Side-chain preferences of a minibinder against a Planctomycetota glycosyltransferase

The target was a glycosyltransferase from unclassified Planctomycetota, with the sequence: MPVDPPKTMLLIAAWPDRLVAPELVVWGMQHKFRRIQWYSQRFVECAYNAAVQKLALPSDCDHFVFADRDMRPGPDTEAFLAAEGDLVACKYDVSNKETWADPHTMHCGLWRCTRKVLEAIKPPWFQRALSEDGTHEKICVCMYFRDKARAAGFQVVRAGWCDHDAGPRTH

The starting design was a minibinder of 64 residues: QKITFTEKELKALLTLLAAYLSEENISIDSETSEKIIKVVKKGKKEGFSLSEILEKVIEYVENN

Predicted starting complex, target first:
Amino acid sequence: MPVDPPKTMLLIAAWPDRLVAPELVVWGMQHKFRRIQWYSQRFVECAYNAAVQKLALPSDCDHFVFADRDMRPGPDTEAFLAAEGDLVACKYDVSNKETWADPHTMHCGLWRCTRKVLEAIKPPWFQRALSEDGTHEKICVCMYFRDKARAAGFQVVRAGWCDHDAGPRTH
Amino acid sequence: QKITFTEKELKALLTLLAAYLSEENISIDSETSEKIIKVVKKGKKEGFSLSEILEKVIEYVENN
């Protein structure tokens, strides 16, 4: 299912101490989404679960676009909105680039899902898991969500590209 | 002549707007998005400062 802006909410993670990329805000307003909703990313799992439970699901929208504040949509991002799918992730530059070798990988920078996906998943939608010895993150919040969505019958489709206001990079 | 924002000016305005909207838990509908774009363009053309443009945008959002 491609994005239909009059039925779509854009949710932008915003922190008091971090800049929101101007390209993201302009992109959101120019597409005339039914709602642009801001939420804070304190305690990441809680923020994402609260955004779903308190902002997305109570709304009259049937599609939800989630963006981190440092995403910079451009012309290649239009394919992300146009793609068919109930769960679509946009590609962008990440430090562990080999994760994109899995065609169903999801990173939380820019992604979207239909209401059906969120309703098919029993809370929590997002959680972390640590390695057995606790020294590493075994499953990040985005892959946890991807795995629960897959168990409910929804596969990630990847489409489009978005520039990223990176912090430290490998350059 | 078309008036364009510098990247720095646009970032400053939109960062402050986003911080305000997030702190006040204010969403923007599609009609408001269109009007915000118009207010920003008009203010830039008329030579208003970024703070003046931001004030006009916030006033519009609060009255909508």

All structures and binding outcomes described here were predicted, and none was checked by experiment.

The first variant carried the binder mutation S27→G and scored below the starting design. S27 lay in the loop between the first two helices, resting against target Q37. The variant could not be placed reliably on the target, so its contacts were unknown. Glycine has no side chain and makes a backbone more flexible, so it may have both removed the contact and loosened the loop.

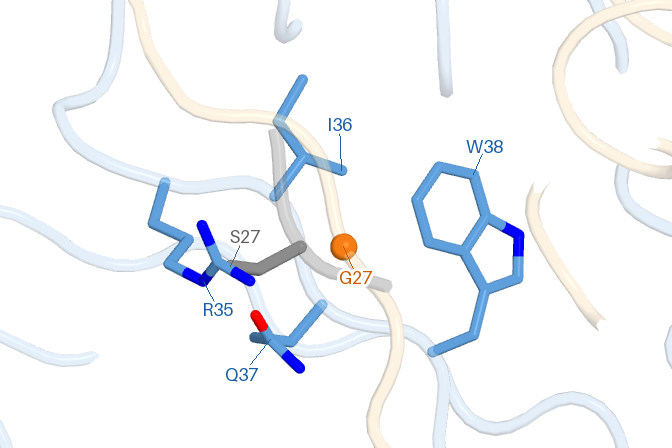
Binder mutation S27→G near target R35, I36, Q37 and W38, with the old side chain in gray, the new one in orange and target residues in blue. Here and below, any dashes link polar atoms that lie close in one sampled model; a bond that most other predictions lack is treated as absent in the text.

With E34→Y, in helix 2 of the binder, computed binding went down sharply from that of the starting design. The glutamate had formed a salt bridge with target K32, and the tyrosine variant gave no dependable model of the complex. A neutral aromatic ring cannot pair with lysine as a carboxylate does, and its bulk may have added to the cost.

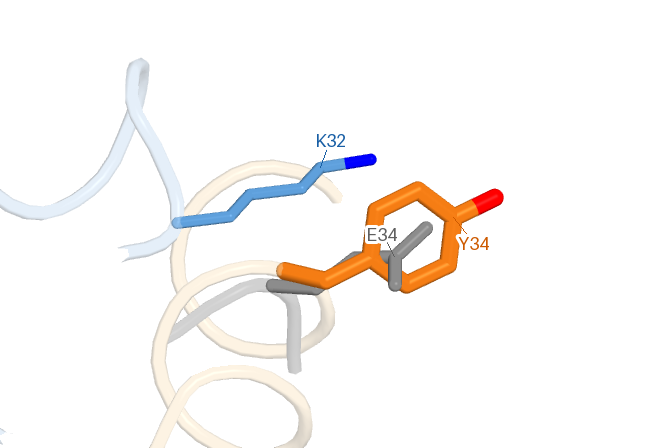
Binder mutation E34→Y beside target K32.

A different replacement at the same site, E34→L, was expected to reduce affinity, though less severely. Its binding mode was also uncertain. Leucine suits a helix well, so the loss of the charge facing target K32 was a likelier cause than damage to helix 2.

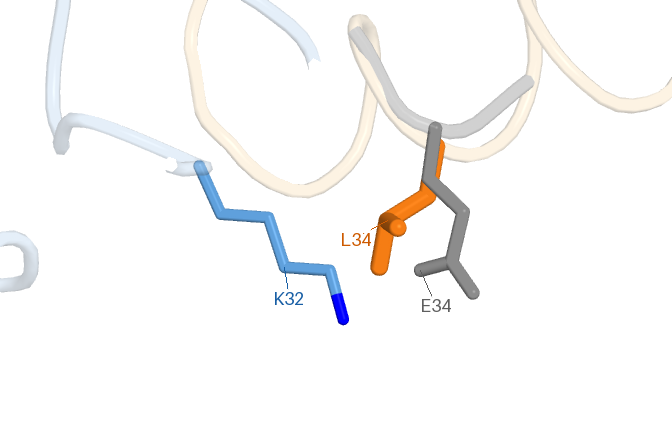
Binder mutation E34→L, drawn with target K32.

The pair A18→L and E34→S underperformed the starting design in silico. Binder A18, in helix 1, had set its methyl group against target V20, and no trustworthy arrangement emerged for the variant. Leucine may have crowded that spot, while serine could not have kept the salt bridge to target K32. The two effects could not be separated.

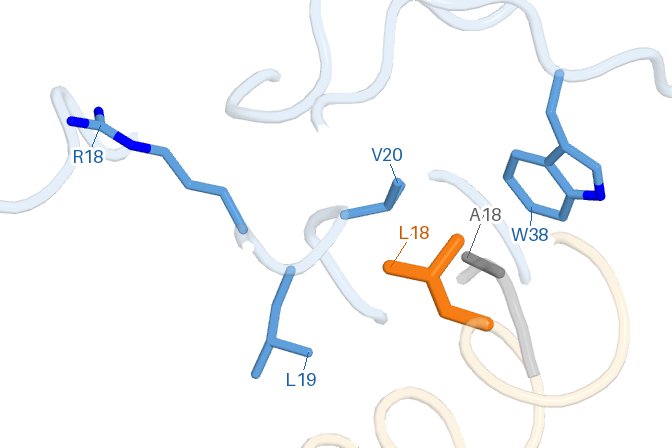
Binder mutation A18→L among target R18, L19, V20 and W38.

A variant combining L14→F and I28→Y scored far below the starting design. Binder L14, in helix 1, had lain against target P22 and V25, while loop residue I28 shared a backbone hydrogen bond with I36 in a target strand. The new contacts could not be established. Both mutations replaced aliphatic side chains with larger, rigid rings, and either may have been too bulky for its site.

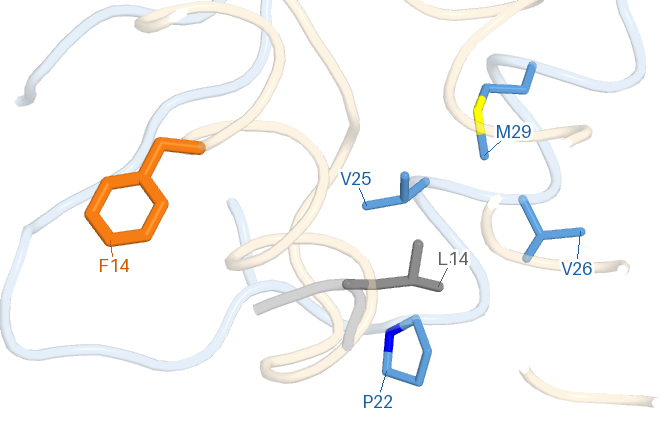
Binder mutation L14→F with target P22, V25, V26 and M29, the variant being superimposed on the earlier design's pose.

The mutation S30→A, in helix 2, was expected to enhance affinity, and this variant became the running best. The serine had touched target K32 and made backbone hydrogen bonds with target F33 and R34. Alanine kept the K32 contact, but the hydrogen bonds were not seen in this model, so the contacts did not explain the gain. One possibility was that alanine, which favors helices more than serine does, steadied this part of the binder.

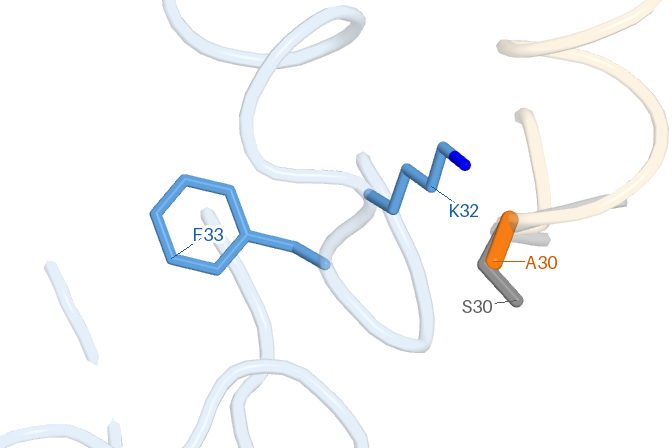
Binder mutation S30→A next to target K32 and F33.

When L21→M was added to the design carrying A30, computed binding fell steeply. Binder L21, in helix 1, had leaned on target W38, and the variant found no well-defined position on the target. Methionine is also hydrophobic, but it is unbranched and more flexible, which suggested that the compact shape of leucine mattered against the indole ring.

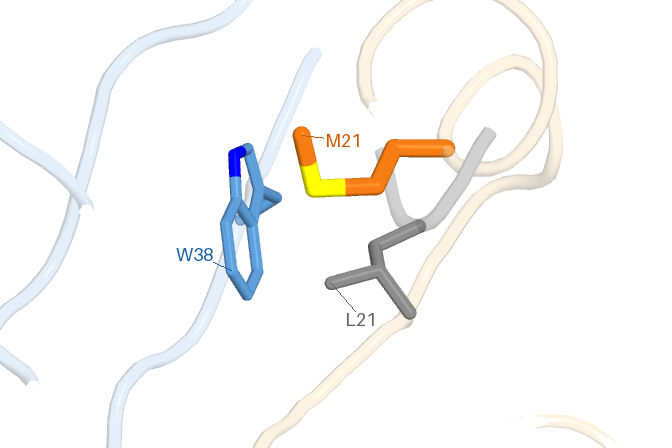
Binder mutation L21→M beside target W38.

Together, L21→F and I37→M scored far below the running best. Binder L21 had met target W38, and I37, in helix 2, had met M29 and Q30 on the target helix. No reliable complex was available to show what replaced these contacts. Phenylalanine might have been too large beside the tryptophan, or methionine a poorer fit than the branched isoleucine, but neither mutation was tested alone.

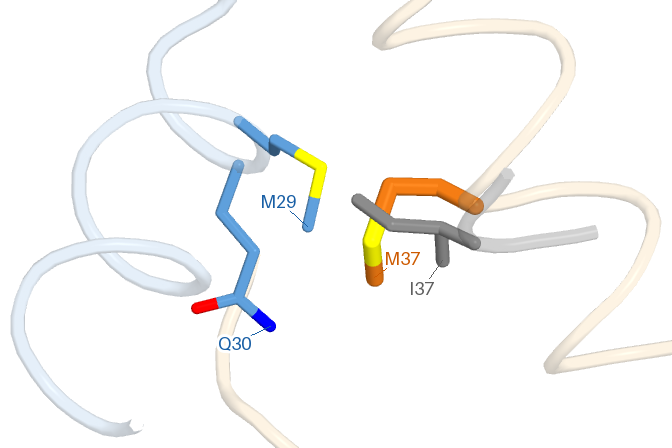
Binder mutation I37→M with target M29 and Q30.

The combination of A18→V and D29→V was expected to reduce affinity greatly. In the running best, binder A18 only grazed target V20, V25 and W38, and loop residue D29 made similarly slight contact with target F33, R34 and R35. The variant's placement was unresolved. Valine is wider than alanine and less suited to a helix, while removing the aspartate took a negative charge away from two target arginines. Either could have mattered despite the light contacts.

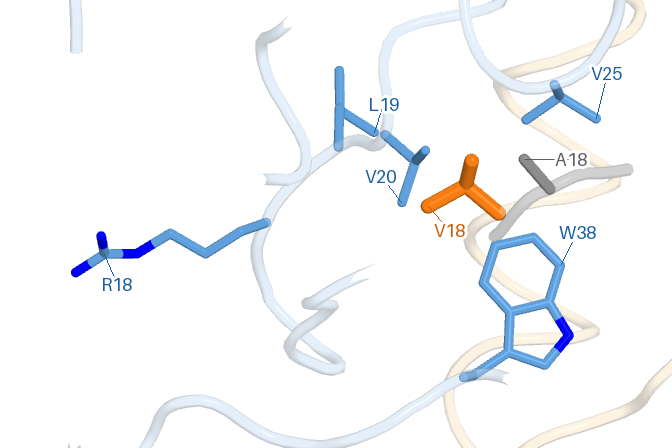
Binder mutation A18→V with target R18, L19, V20, V25 and W38, the variant being overlaid on the earlier design's pose.

With K11→M and E34→W, the binder underperformed the running best in silico by a wide margin. K11, in helix 1, had lain against target P22 and formed a salt bridge with target E23. Binder E34 still touched target K32 at this stage, though without its earlier salt bridge. The variant had no dependable bound structure, but each mutation removed a charge complementary to its target neighbor, a plausible reason for the decline.

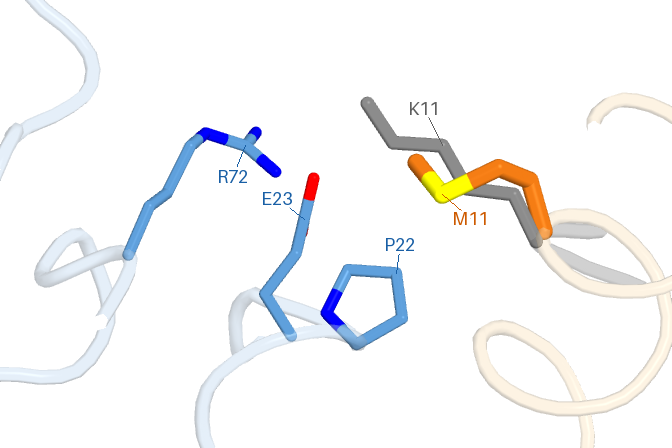
Binder mutation K11→M with target P22, E23 and R72.

The mutation F5→L, in the loop before helix 1, outperformed the running best in silico and was carried forward with A30. Neither phenylalanine nor leucine made a lasting contact with the target, so the interface offered no explanation. An indirect effect on the binder's own packing was possible.

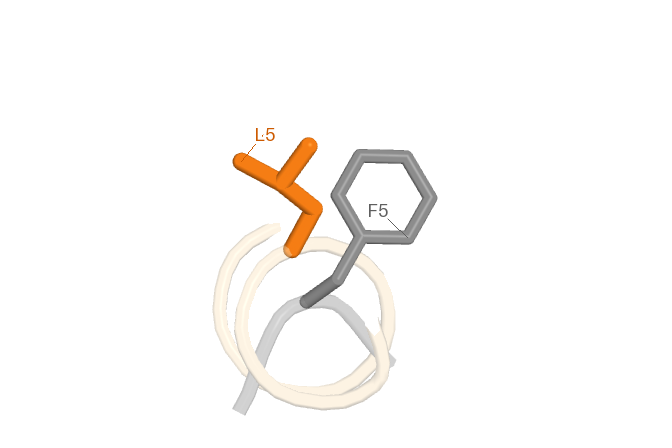
Binder mutation F5→L, with no target residue near enough to be drawn.

On this background, I28→Y alone scored far below the running best. Binder I28 had both nestled against target I36 and hydrogen-bonded to its backbone, whereas the tyrosine variant could not be positioned with confidence. A backbone bond needs no particular side chain, but a large ring could have pushed the two chains apart. Tyrosine may therefore have accounted for the earlier result with L14→F, leaving the effect of that phenylalanine undetermined.

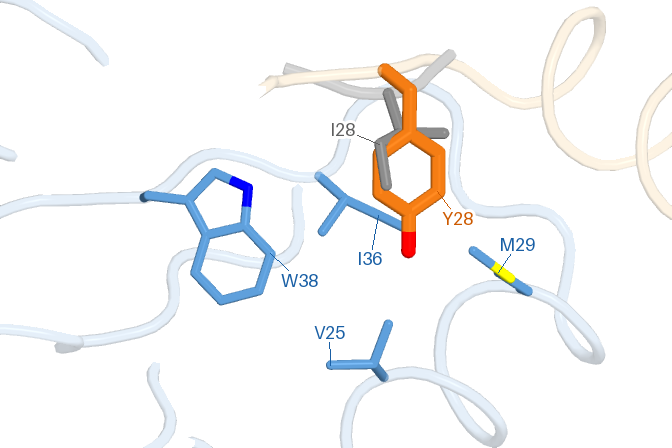
Binder mutation I28→Y among target V25, M29, I36 and W38.

Computed binding was essentially unchanged by S51→K, in helix 3, and the mutation was not kept. Neither residue engaged the target in any sustained way, consistent with a site away from the interface where an added charge mattered little.

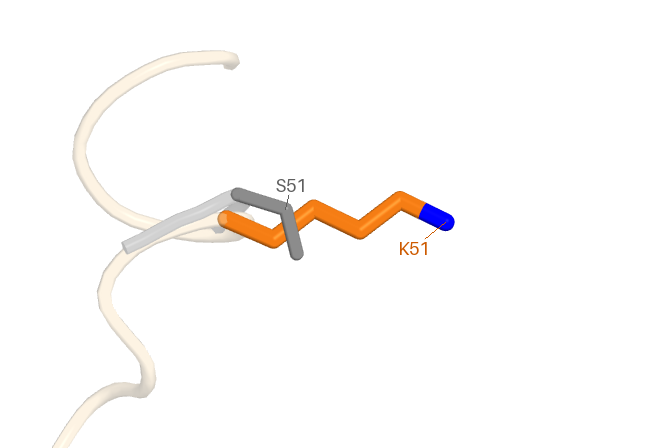
Binder mutation S51→K, with no target residue within drawing distance.

With L14→M and I28→V, computed binding went up, and both joined L5 and A30 in the running best. Just before this change, binder L14 had contacted target P22 and V26, whereas M14 reached P22, V25 and V26. V28 preserved the backbone hydrogen bond to target I36 but gave up the packing against it, and binder I37 lost its contact with target Q30. Flexible methionine may have followed the hydrophobic face of the target helix more closely, while valine retained the β-branching that suits an extended backbone. The gain could be assigned only to the pair.

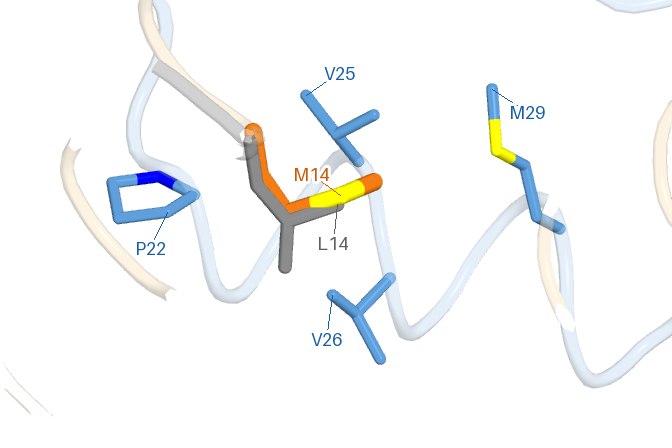
Binder mutation L14→M with target P22, V25, V26 and M29.

Adding K2→H and L21→M gave a variant that scored far below the new running best. Binder position 2, in the N-terminal loop, had no persistent target contact before or after, and M21 lay against target W38 as leucine had. Elsewhere, binder T15 gained a contact with target L19, and binder E23 lost its salt bridge to target R18. That loss may have contributed, and a role for histidine could not be excluded. However, L21→M had already been strongly unfavorable alone, suggesting that merely touching W38 was not enough.

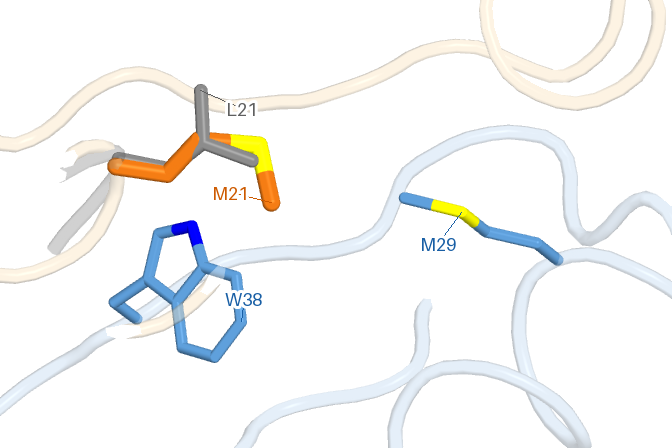
Binder mutation L21→M near target M29 and W38.

The loop mutation D29→Y was expected to reduce affinity substantially, and the running best was retained. The aspartate had only brushed target F33, R34 and R35, and the variant yielded no credible bound model, so direct contacts explained little. Both variants that replaced D29 fared much worse in the predictions, hinting that its charge complemented the nearby arginines or that its small polar side chain helped shape the loop.

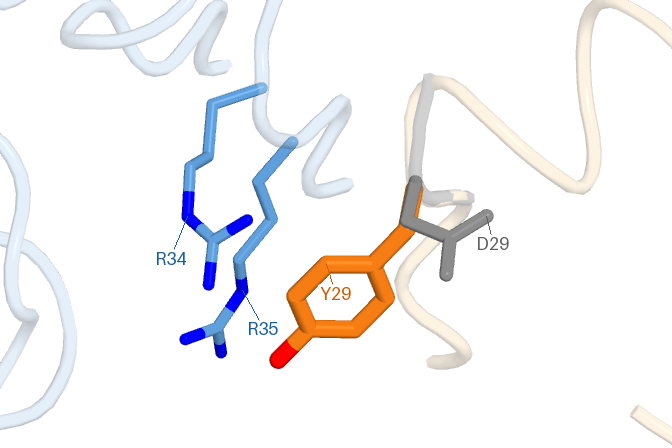
Binder mutation D29→Y beside target R34 and R35.

The best design overall carried F5→L, L14→M, I28→V and S30→A. It scored far above the starting design, its interface was predicted with confidence, and its sequence was: QKITLTEKELKALMTLLAAYLSEENISVDAETSEKIIKVVKKGKKEGFSLSEILEKVIEYVENN

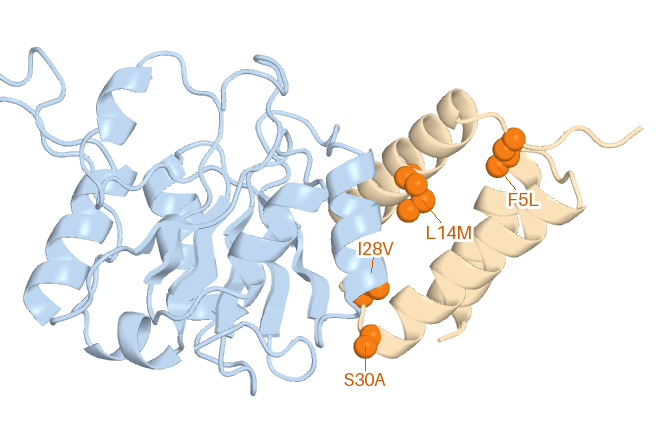
The whole final complex, with the target in pale blue, the binder in pale orange and the side chains that differ from the start as orange spheres.

Taken together, the predictions favored a binder that covered the target's hydrophobic residues with modestly sized nonpolar side chains and matched the charges around them. On helix 1, M14 covered target P22, V25 and V26, the small A18 fitted against V20 and W38, and L21 and S22 met W38. Salt bridges joined binder K11 to target E23 and binder E23 to target R18. The binder loop followed the target strand, with backbone hydrogen bonds from I26 to target W38 and from V28 to target I36, while S27 hydrogen-bonded to target R35 and touched Q37. On helix 2, A30 contacted target K32 and, in the final model, shared a backbone hydrogen bond with F33. Binder S33, I36 and I37 gathered around target M29.

The predictions thus favored leucine at binder position 21, a β-branched aliphatic residue at 28, methionine at 14 when paired with valine at 28, and alanine at 30, along with leucine at 5 outside the interface. They also supported keeping serine at 27 and acidic residues at 29 and 34, and, on the weaker evidence of paired mutations, K11, A18 and I37. They disfavored glycine at 27, methionine at 21 and the removal of charges facing oppositely charged target residues. Every variant that introduced an aromatic ring at position 14, 21, 28, 29 or 34, alone or with another mutation, was predicted to bind far more weakly.